Antibody Fv design against an acidic face of Trichinella acyl carrier protein

This site on Trichinella acyl carrier protein sets exposed leucine and valine side chains among aspartates and glutamates on a mostly helical surface. A binder has to cover the nonpolar patch without leaving the neighbouring carboxylates cut off from both water and polar partners. All structures and binding effects here are computed, and none has been checked by experiment.

Target sequence: MPHKLTKQEVEQRVLKVVKMFHRLQMVNDTNFTLDSHFVNDFGLDSLDHVELMLAVEEEFGIEIPDDEIEKLMTGVKLTNYVCKVKGVEN

Starting Fv: VH: EVQLVESGGGLVQPGGSLRLSCAASGFTSRRIFIHWVRKAPGKGLEWVARILARFGLSRYADSVKGRFTISADTSKNTAYLQMNSLRAEDTAVYYCSRELLRLNVNMDYWGQGTLVTVSS VL: DIQMTQSPSSLSASVGDRVTITCRASQDIYDELAWYQEKPGKAPKLLIYSATSLQSGVPSRFSGSRSGTDFTLTISSLQPEDFATYYCQQTFSHPYTFGQGTKVEIK

Predicted complex (target, then binder):
Amino acid sequence: MPHKLTKQEVEQRVLKVVKMFHRLQMVNDTNFTLDSHFVNDFGLDSLDHVELMLAVEEEFGIEIPDDEIEKLMTGVKLTNYVCKVKGVEN
Amino acid sequence: EVQLVESGGGLVQPGGSLRLSCAASGFTSRRIFIHWVRKAPGKGLEWVARILARFGLSRYADSVKGRFTISADTSKNTAYLQMNSLRAEDTAVYYCSRELLRLNVNMDYWGQGTLVTVSS
Amino acid sequence: DIQMTQSPSSLSASVGDRVTITCRASQDIYDELAWYQEKPGKAPKLLIYSATSLQSGVPSRFSGSRSGTDFTLTISSLQPEDFATYYCQQTFSHPYTFGQGTKVEIK
């Protein structure tokens, strides 16, 4: 690997993707945290959630299995999943 | 070279049904949306519906909700628009088009359209 | 629904003219706006996406700009093949509404 990805970089890039997602642009930026729940806190439906997950795939160059997508409901869970797949350690 | 070909248009009486087909290449991608857009005589373009083909997740314009159903069969590289309870105002040329989410590019490829005429 | 108000509804122009078409969104849509060209008997063709990005294969005489909720399509030097109807479409929120269209006619 030509460079090492850190957990902080993953967190920042996840936050960037979530904040730039068009369905969430209508929400005040000060309300976004890694702990925010996409369905419970922001009301995303199934199509919105899948679109967001596909945007995360694009950002990191990964593929998230369909059965994992349903579990990834927060920025923390997304960060942890990306770190696991990319082999990123604390 | 993405190609989209619509079929299934025709003349139908009010209250009738038609099913449109959109044959397209590249349906195997998880990032492919298929849209239906229509143009009624003397009017502009109107977005009708879209589907995220791999996941079967869809959205509709209010004017067609409950009457139209968009679906996709990825094994046949085909999307469908089932139109029920047709009304005169549904008369239009219906286009299918593709959106590829990865490129953040909207409907970049379109078919040639198929005419639906709803008349008694 | 987000309303897209397009102006003018039609215009007459000569080859070589600079043409501008505007589109106003009823709320903030950020840069989620596309421009299409439609000719009689042919499918619409994407010209501009994300308000300012030129689609591959589209001549550089086409450009898009944004100021707040006001969007502009510019054709810097009109060519014979550019006589067509142009539509904006917001892609921020469903339903993805189109403007009413602008017909560009030969003077």
């Amino acid at each position: 690997m030509p460079h090492k990805l850190t957990k902080q970089e993953v967190e920042q890039r996840v936050l960037k993707v979530v904040k730039m997602f068009h369905r969430l642009q209508m929400v005040n930026d000060t309300n976004f945290t890694l702990d925010s729940h996409f369905v419970n806190d922001f009301g995303l439906d199934s199509l919105d959630h899948v679109e967001l997950m596909l945007a995360v795939e694009e950002e990191f160059g990964i593929e998230i299995p369909d059965d994992e997508i349903e579990k990834l409901m927060t920025g923390v869970k997304l960060t942890n999943y990306v770190c696991k797949v990319k082999g990123v350690e604390n | 070279e993405v190609q989209l070909v619509e079929s299934g248009g025709g003349l139908v009486q009010p209250g009738g049904s038609l099913r449109l087909s959109c044959a397209a290449s590249g349906f195997t991608s998880r990032r492919i949306f298929i849209h239906w857009v229509r143009k009624a005589p003397g009017k502009g373009l109107e977005w009708v519906a879209r589907i995220l083909a791999r996941f079967g997740l869809s959205r509709y314009a209010d004017s067609v909700k409950g009457r139209f159903t968009i679906s996709a069969d990825t094994s046949k590289n085909t999307a469908y628009l089932q139109m029920n309870s047709l009304r005169a105002e549904d008369t239009a040329v219906y286009y299918c088009s593709r959106e590829l989410l990865r490129l953040n590019v909207n409907m970049d490829y379109w078919g040639q359209g198929t005419l639906v005429t709803v008349s008694s | 629904d987000i309303q897209m108000t397009q102006s003018p509804s039609s215009l007459s122009a000569s080859v070589g003219d600079r043409v501008t078409i505007t589109c106003r969104a009823s709320q903030d849509i950020y840069d989620e706006l596309a421009w299409y060209q439609e000719k009689p008997g042919k499918a619409p063709k994407l010209l501009i996406y994300s308000a300012t990005s030129l689609q591959s294969g589209v001549p550089s005489r086409f450009s898009g700009s944004r100021s707040g909720t006001d969007f502009t399509l510019t054709i810097s030097s009109l060519q014979p093949e550019d006589f067509a109807t142009y539509y904006c479409q917001q892609t921020f929120s469903h339903p993805y509404t189109f403007g009413q269209g602008t017909k560009v006619e030969i003077k």

Binder residues are marked HC (heavy chain) or LC (light chain), and unmarked residues belong to the target. Numbering is sequential along each chain and follows no antibody scheme. Each trial applies its swaps to the baseline, the best design so far.

1. HC R54G removes a CDR-H2 salt bridge to D66, and LC F92Y adds a hydroxyl to the CDR-L3 ring lying against H22 and M26. The pair is expected to reduce affinity sharply, so the starting design remains the baseline. The variant cannot be placed reliably on the target, leaving its contacts unknown. The lost charge pair is a plausible cause, though the tyrosine may contribute.

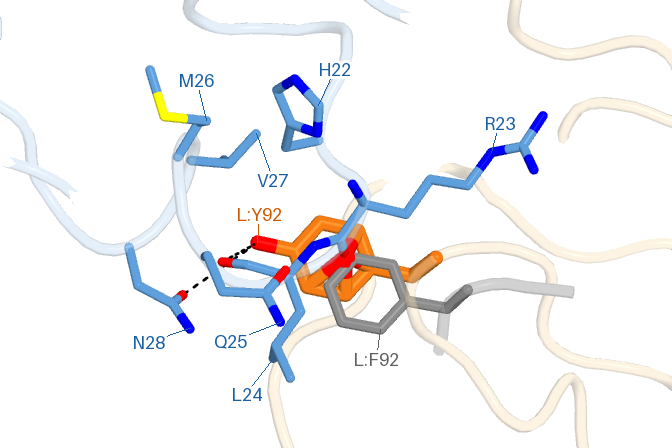
LC F92Y near H22 and M26, with the old side chain in gray, the new one in orange and target residues in blue. These views use one predicted model apiece and draw its polar contacts as dashes; the text follows the consensus of the predictions, so the two can differ.

2. HC R59M replaces a CDR-H2 arginine that pairs with D45 and rests on L47, while LC Y96N changes a CDR-L3 residue with no steady target contact. These swaps are expected to reduce affinity greatly and are dropped. No dependable binding geometry emerges. Methionine could mimic the arginine's nonpolar stem, but offers D45 no charge.

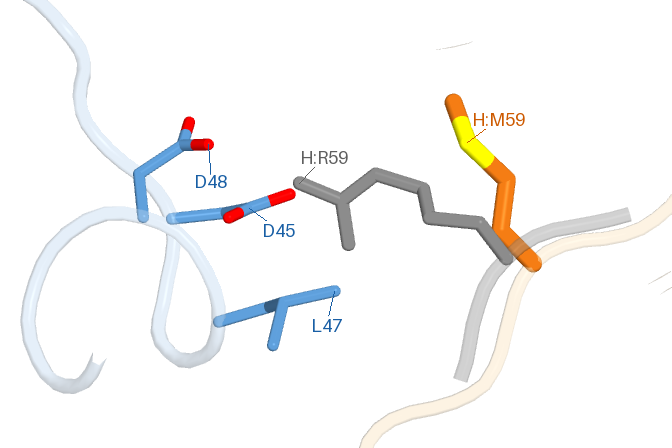
HC R59M overlaid on the baseline pose, beside D45, L47 and D48.

3. The swaps are HC R30I, HC F33L and LC Y30T. In CDR-H1, HC R30 forms salt bridges with E57 and D66, hydrogen-bonds to the I64 backbone and touches L54 and E63, while HC F33 covers L47 and E51. LC Y30 only grazes Q25. The set is expected to reduce affinity strongly and is discarded. Its contacts are uncertain, but isoleucine cannot make the arginine's polar bonds, a likely cost.

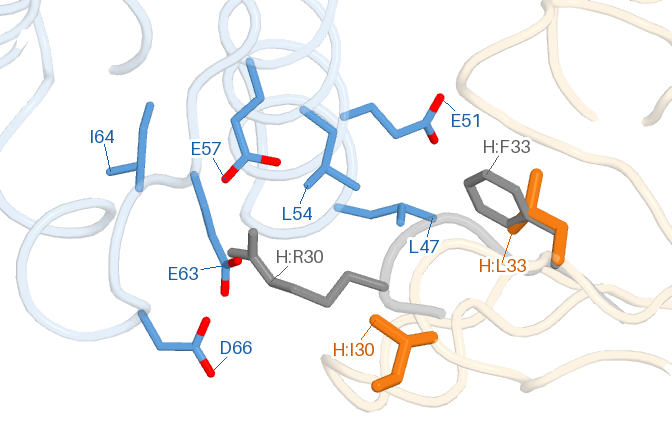
HC R30I and HC F33L overlaid on the baseline pose, with L47, E51, E57 and D66.

4. HC R102L replaces a CDR-H3 arginine lying against E58, while HC S58A and LC Q27M alter residues without lasting target contacts. Together they are expected to reduce affinity, and the baseline stands. The new interface is unresolved, although losing a positive charge beside E58 could explain the result.

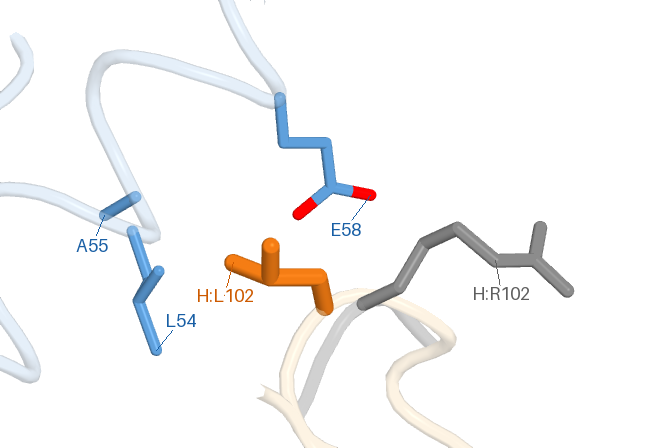
HC R102L beside L54, A55 and E58.

5. HC R31Y, HC R50F and HC L52F bring in aromatic rings. HC R31 pairs with E57 and E58, touches L54 and hydrogen-bonds to its backbone; HC R50 pairs with E51; HC L52 sits on L47 and V50. The combination is expected to reduce affinity severely and is not kept. With no trustworthy pose, unpaired glutamates and crowding are both possible explanations.

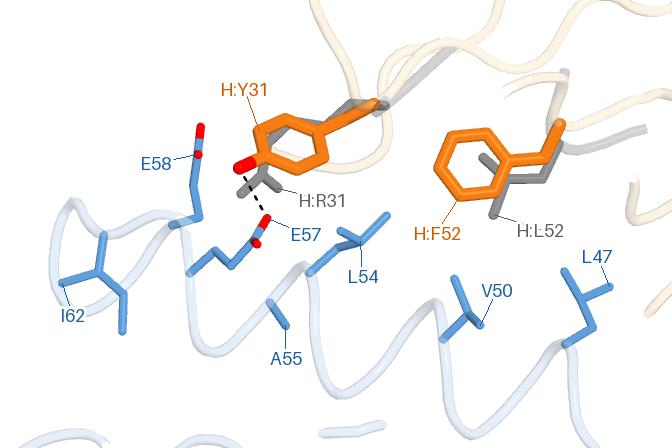
HC R31Y and HC L52F with L47, V50, L54, E57 and E58.

6. HC F33L, HC F55H and LC F92I each replace a phenylalanine. The first covers L47 and E51, the second V50, D66 and I69, and the third H22 and M26. This trial is expected to reduce affinity, leaving the baseline unchanged. New contacts cannot be assigned, but the smaller side chains may cover these surfaces less fully.

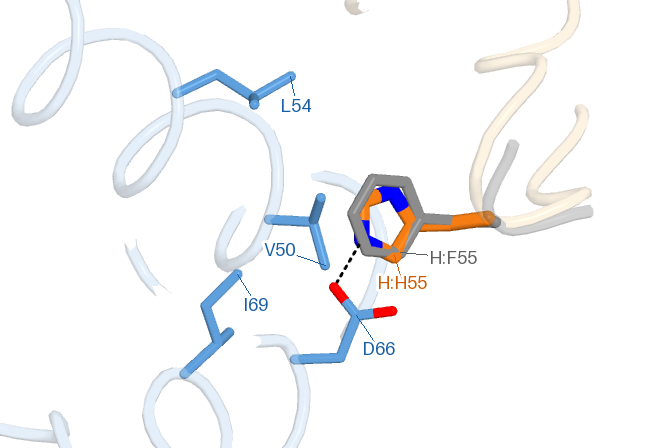
HC F55H among V50, L54, D66 and I69.

7. HC R30Y replaces the arginine linking E57, D66 and the I64 backbone, and HC L52M changes the leucine on L47 and V50. Expected to reduce affinity by a wide margin, the pair is set aside. The pose is uncertain. As in trial 3, a neutral residue at HC 30 probably serves this acidic cluster poorly, even one able to donate a hydrogen bond.

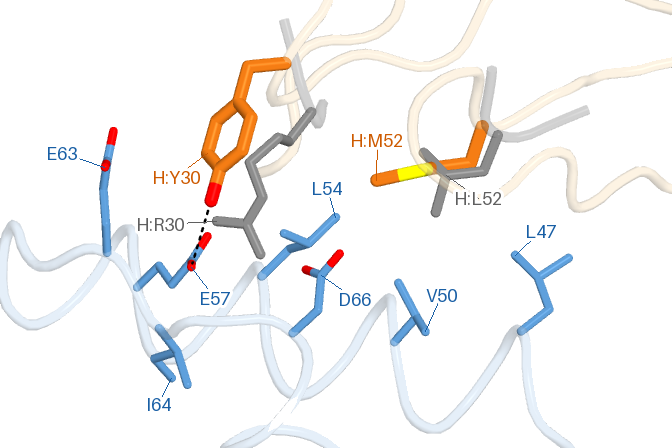
HC R30Y and HC L52M near L47, V50, E57, E63 and D66.

8. HC R31Y removes the charged partner of E57 and E58, while HC L52E puts a carboxylate where leucine meets L47 and V50. The swaps are expected to reduce affinity greatly, and neither is retained. No clear binding arrangement results. Both make the binder less positive against an acidic surface, and the glutamate may also be costly to bury.

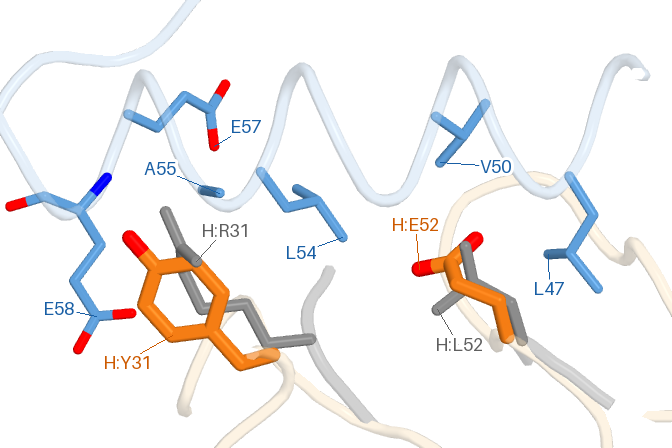
HC R31Y and HC L52E with L47, V50, E57 and E58.

9. HC R31Q and HC R59H replace the arginines paired with E57 and E58 and with D45, respectively. LC S93D adds an acid at a CDR-L3 position without steady contact. This set is expected to reduce affinity sharply and is dropped. Its placement is unreliable, but shorter, largely neutral side chains are unlikely to make up for the salt bridges.

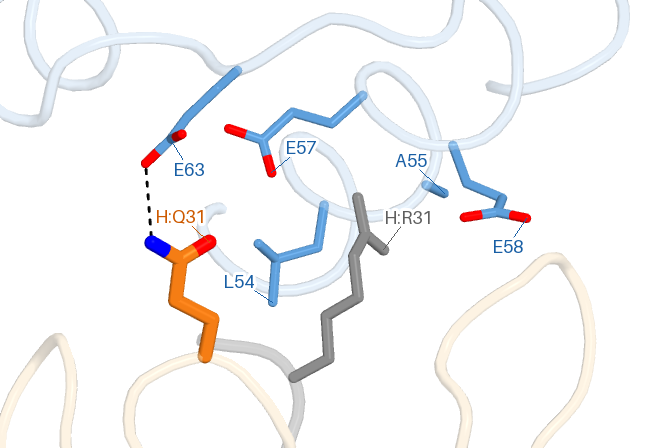
HC R31Q near L54, E57 and E58.

10. HC L57P changes a CDR-H2 leucine spanning S46, L47 and V50, and HC R59Y replaces the partner of D45. LC Y96V alters a residue that does not consistently reach the target. Together they are expected to reduce affinity strongly, so the baseline holds. Contacts are undetermined; proline may distort the loop, compounding the loss of charge.

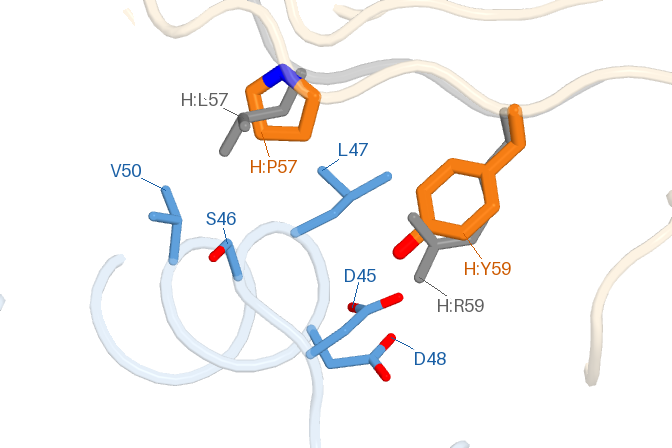
HC R59Y and HC L57P overlaid on the baseline pose, with D45, S46, L47 and V50.

11. HC R59Y returns with HC L101G and LC Y30M. Besides the arginine on D45 and L47, this replaces a CDR-H3 leucine against L54 and a CDR-L1 tyrosine brushing Q25. The trial is expected to reduce affinity and is not carried forward. It gives no reliable pose. The setback is milder than in trial 10, suggesting that HC R59Y alone does not explain that result.

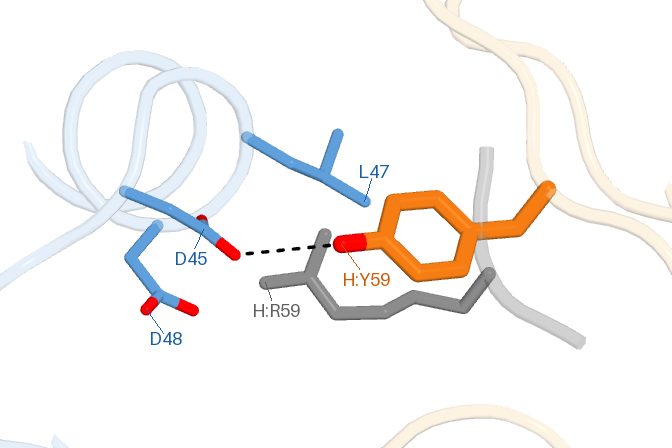
HC R59Y beside D45, L47 and D48.

12. HC I32D puts an acid at a CDR-H1 position with no stable target contact, and HC F55Y adds a hydroxyl to the ring on V50, D66 and I69. The pair is expected to reduce affinity severely and is discarded. There are no dependable contacts to explain this. Aspartate might unsettle the loop carrying HC R30 and HC R31, or the hydroxyl might fit poorly.

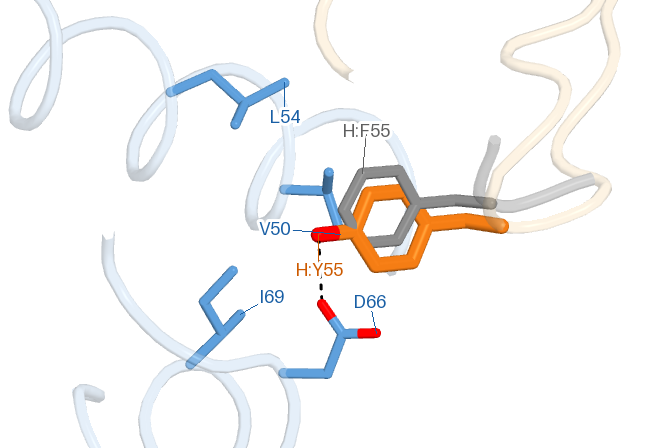
HC F55Y among V50, L54, D66 and I69.

13. HC L52G removes the side chain resting on L47 and V50, while HC S58D adds charge at a CDR-H2 position lacking steady contact. These swaps are expected to reduce affinity greatly, and the baseline stays. The bound geometry is unclear, but lost nonpolar cover and repulsion from the acidic surface are reasonable suspects.

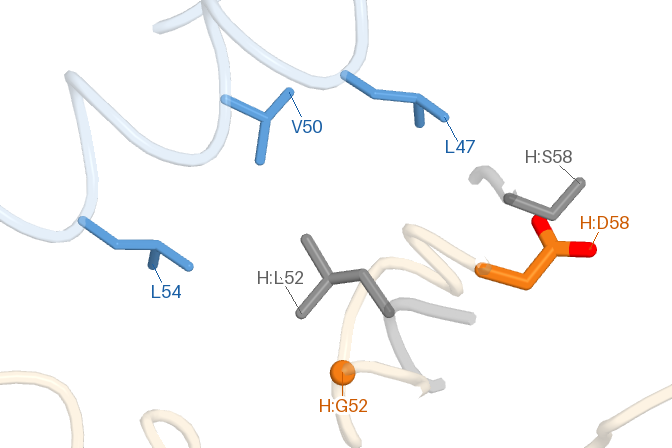
HC L52G and HC S58D near L47, V50 and L54.

14. HC L101F and HC L103H replace CDR-H3 leucines, the first touching L54 and the second making no regular target contact. The pair is expected to enhance affinity greatly and becomes the baseline. HC F101 lies across E51 and L54, and HC H103 meets E58. Elsewhere, HC R30 gains a salt bridge to E63 and HC F55 loses contact with I69. The broader ring probably covers the helix better, and histidine may suit a glutamate neighbour better than leucine does, but their contributions cannot be separated.

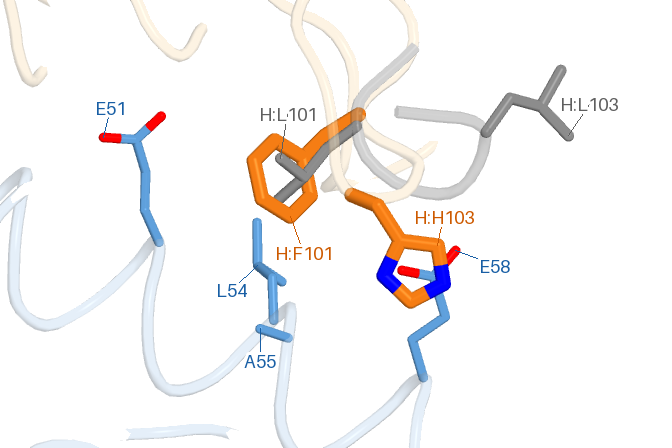
HC L101F and HC L103H with E51, L54, A55 and E58.

15. The swaps are HC F55L, HC F101L and LC F92S. HC F55 touches V50 and D66, HC F101 covers E51 and L54, and LC F92 lies on H22 and M26 with a backbone hydrogen bond to H22. The set is expected to reduce affinity sharply, so the trial 14 baseline remains. HC L55 keeps only V50, LC S92 merely skims H22 and R23, and HC L52 loses V50, although HC R30 gains L54 and LC E32 gains H22. Since HC L101 still reaches E51 and L54, losing the other two rings may account for much of the cost.

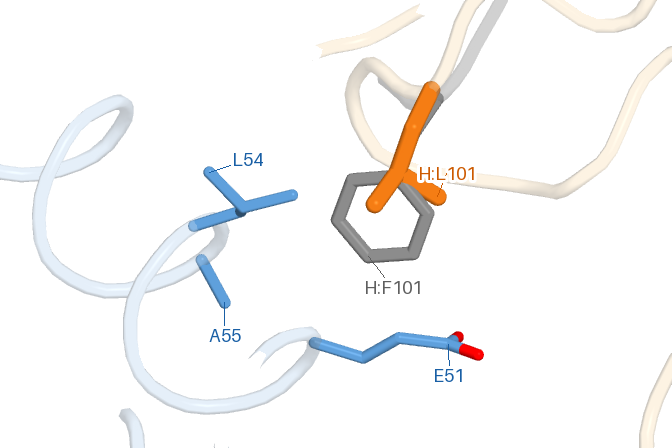
HC F101L beside E51, L54 and A55.

16. HC L52R puts a positive charge in place of the leucine on L47 and V50, and HC H103T shortens the residue against E58. Expected to reduce affinity strongly, both swaps are dropped. The variant has no well-defined pose. Even on an acidic target, arginine may be a poor match for a nonpolar spot, and threonine may fall short of E58.

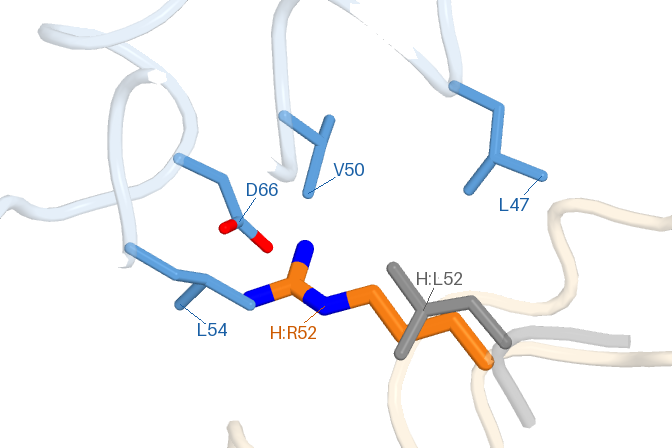
HC L52R near L47, V50, L54 and D66.

17. HC F33Y adds a hydroxyl to the ring on L47 and E51. In CDR-L3, LC S93G removes a side chain that now touches M26, and LC P95S replaces a proline with no steady target contact. The swaps are expected to enhance affinity and are all kept. HC Y33 trades its packing for a hydrogen bond to E51. Neither new LC residue holds a target contact, but LC H94 between them gains a hydrogen bond to D48, while HC L52 loses V50 and HC F55 loses D66. The new polar bonds may outweigh those losses, with a looser CDR-L3 perhaps letting the histidine reach its partner.

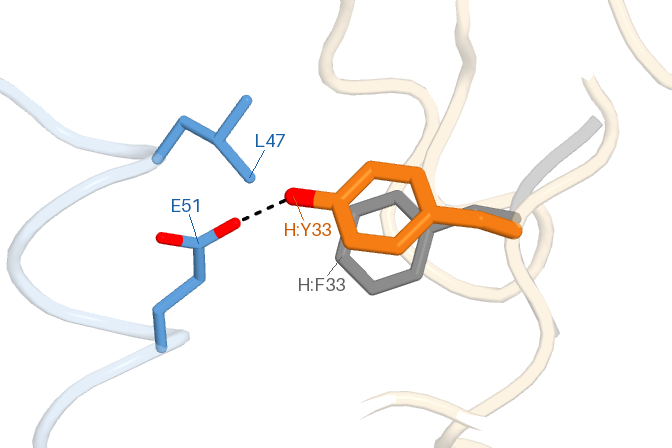
HC F33Y beside L47 and E51.

The best design overall comes from trial 17 and carries HC F33Y, HC L101F, HC L103H, LC S93G and LC P95S. Together these are expected to enhance affinity greatly over the start, with moderate confidence in the modelled interface.

Final Fv: VH: EVQLVESGGGLVQPGGSLRLSCAASGFTSRRIYIHWVRKAPGKGLEWVARILARFGLSRYADSVKGRFTISADTSKNTAYLQMNSLRAEDTAVYYCSRELFRHNVNMDYWGQGTLVTVSS VL: DIQMTQSPSSLSASVGDRVTITCRASQDIYDELAWYQEKPGKAPKLLIYSATSLQSGVPSRFSGSRSGTDFTLTISSLQPEDFATYYCQQTFGHSYTFGQGTKVEIK

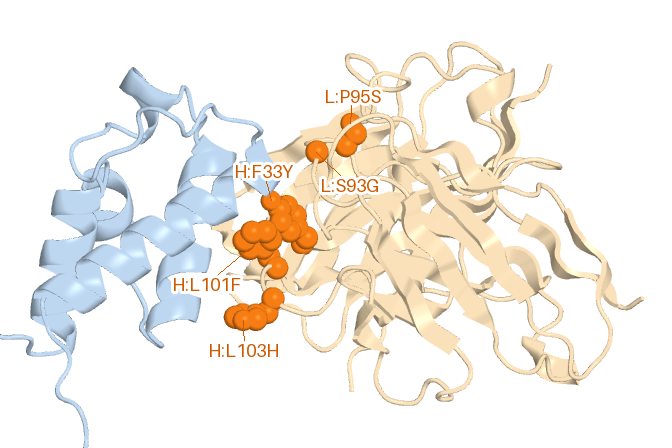
The whole final complex, with the target in pale blue, the binder in pale orange and side chains that differ from the start as orange spheres.

The predictions favor arginines facing the target's acids: HC R30 at E57, E63 and D66, HC R31 at E57, HC R50 at E51, HC R54 at D66, HC R59 at D45 and D48, and HC R102 at E58. Between these they favor nonpolar cover, with HC L52 and HC L57 on L47, HC F55 on V50 and I69, and HC F101 on L54. LC F92 covers H22 and M26. Hydrogen-bonding rings complete the interface, with HC Y33 at E51, HC H103 at E58 and LC H94 at D48.

They disfavor neutralizing those arginines, adding acids to the binding loops, shrinking HC F55 or LC F92, and replacing HC L52. Every trial combines swaps, so this overall pattern is better supported than the predicted effect of any single one.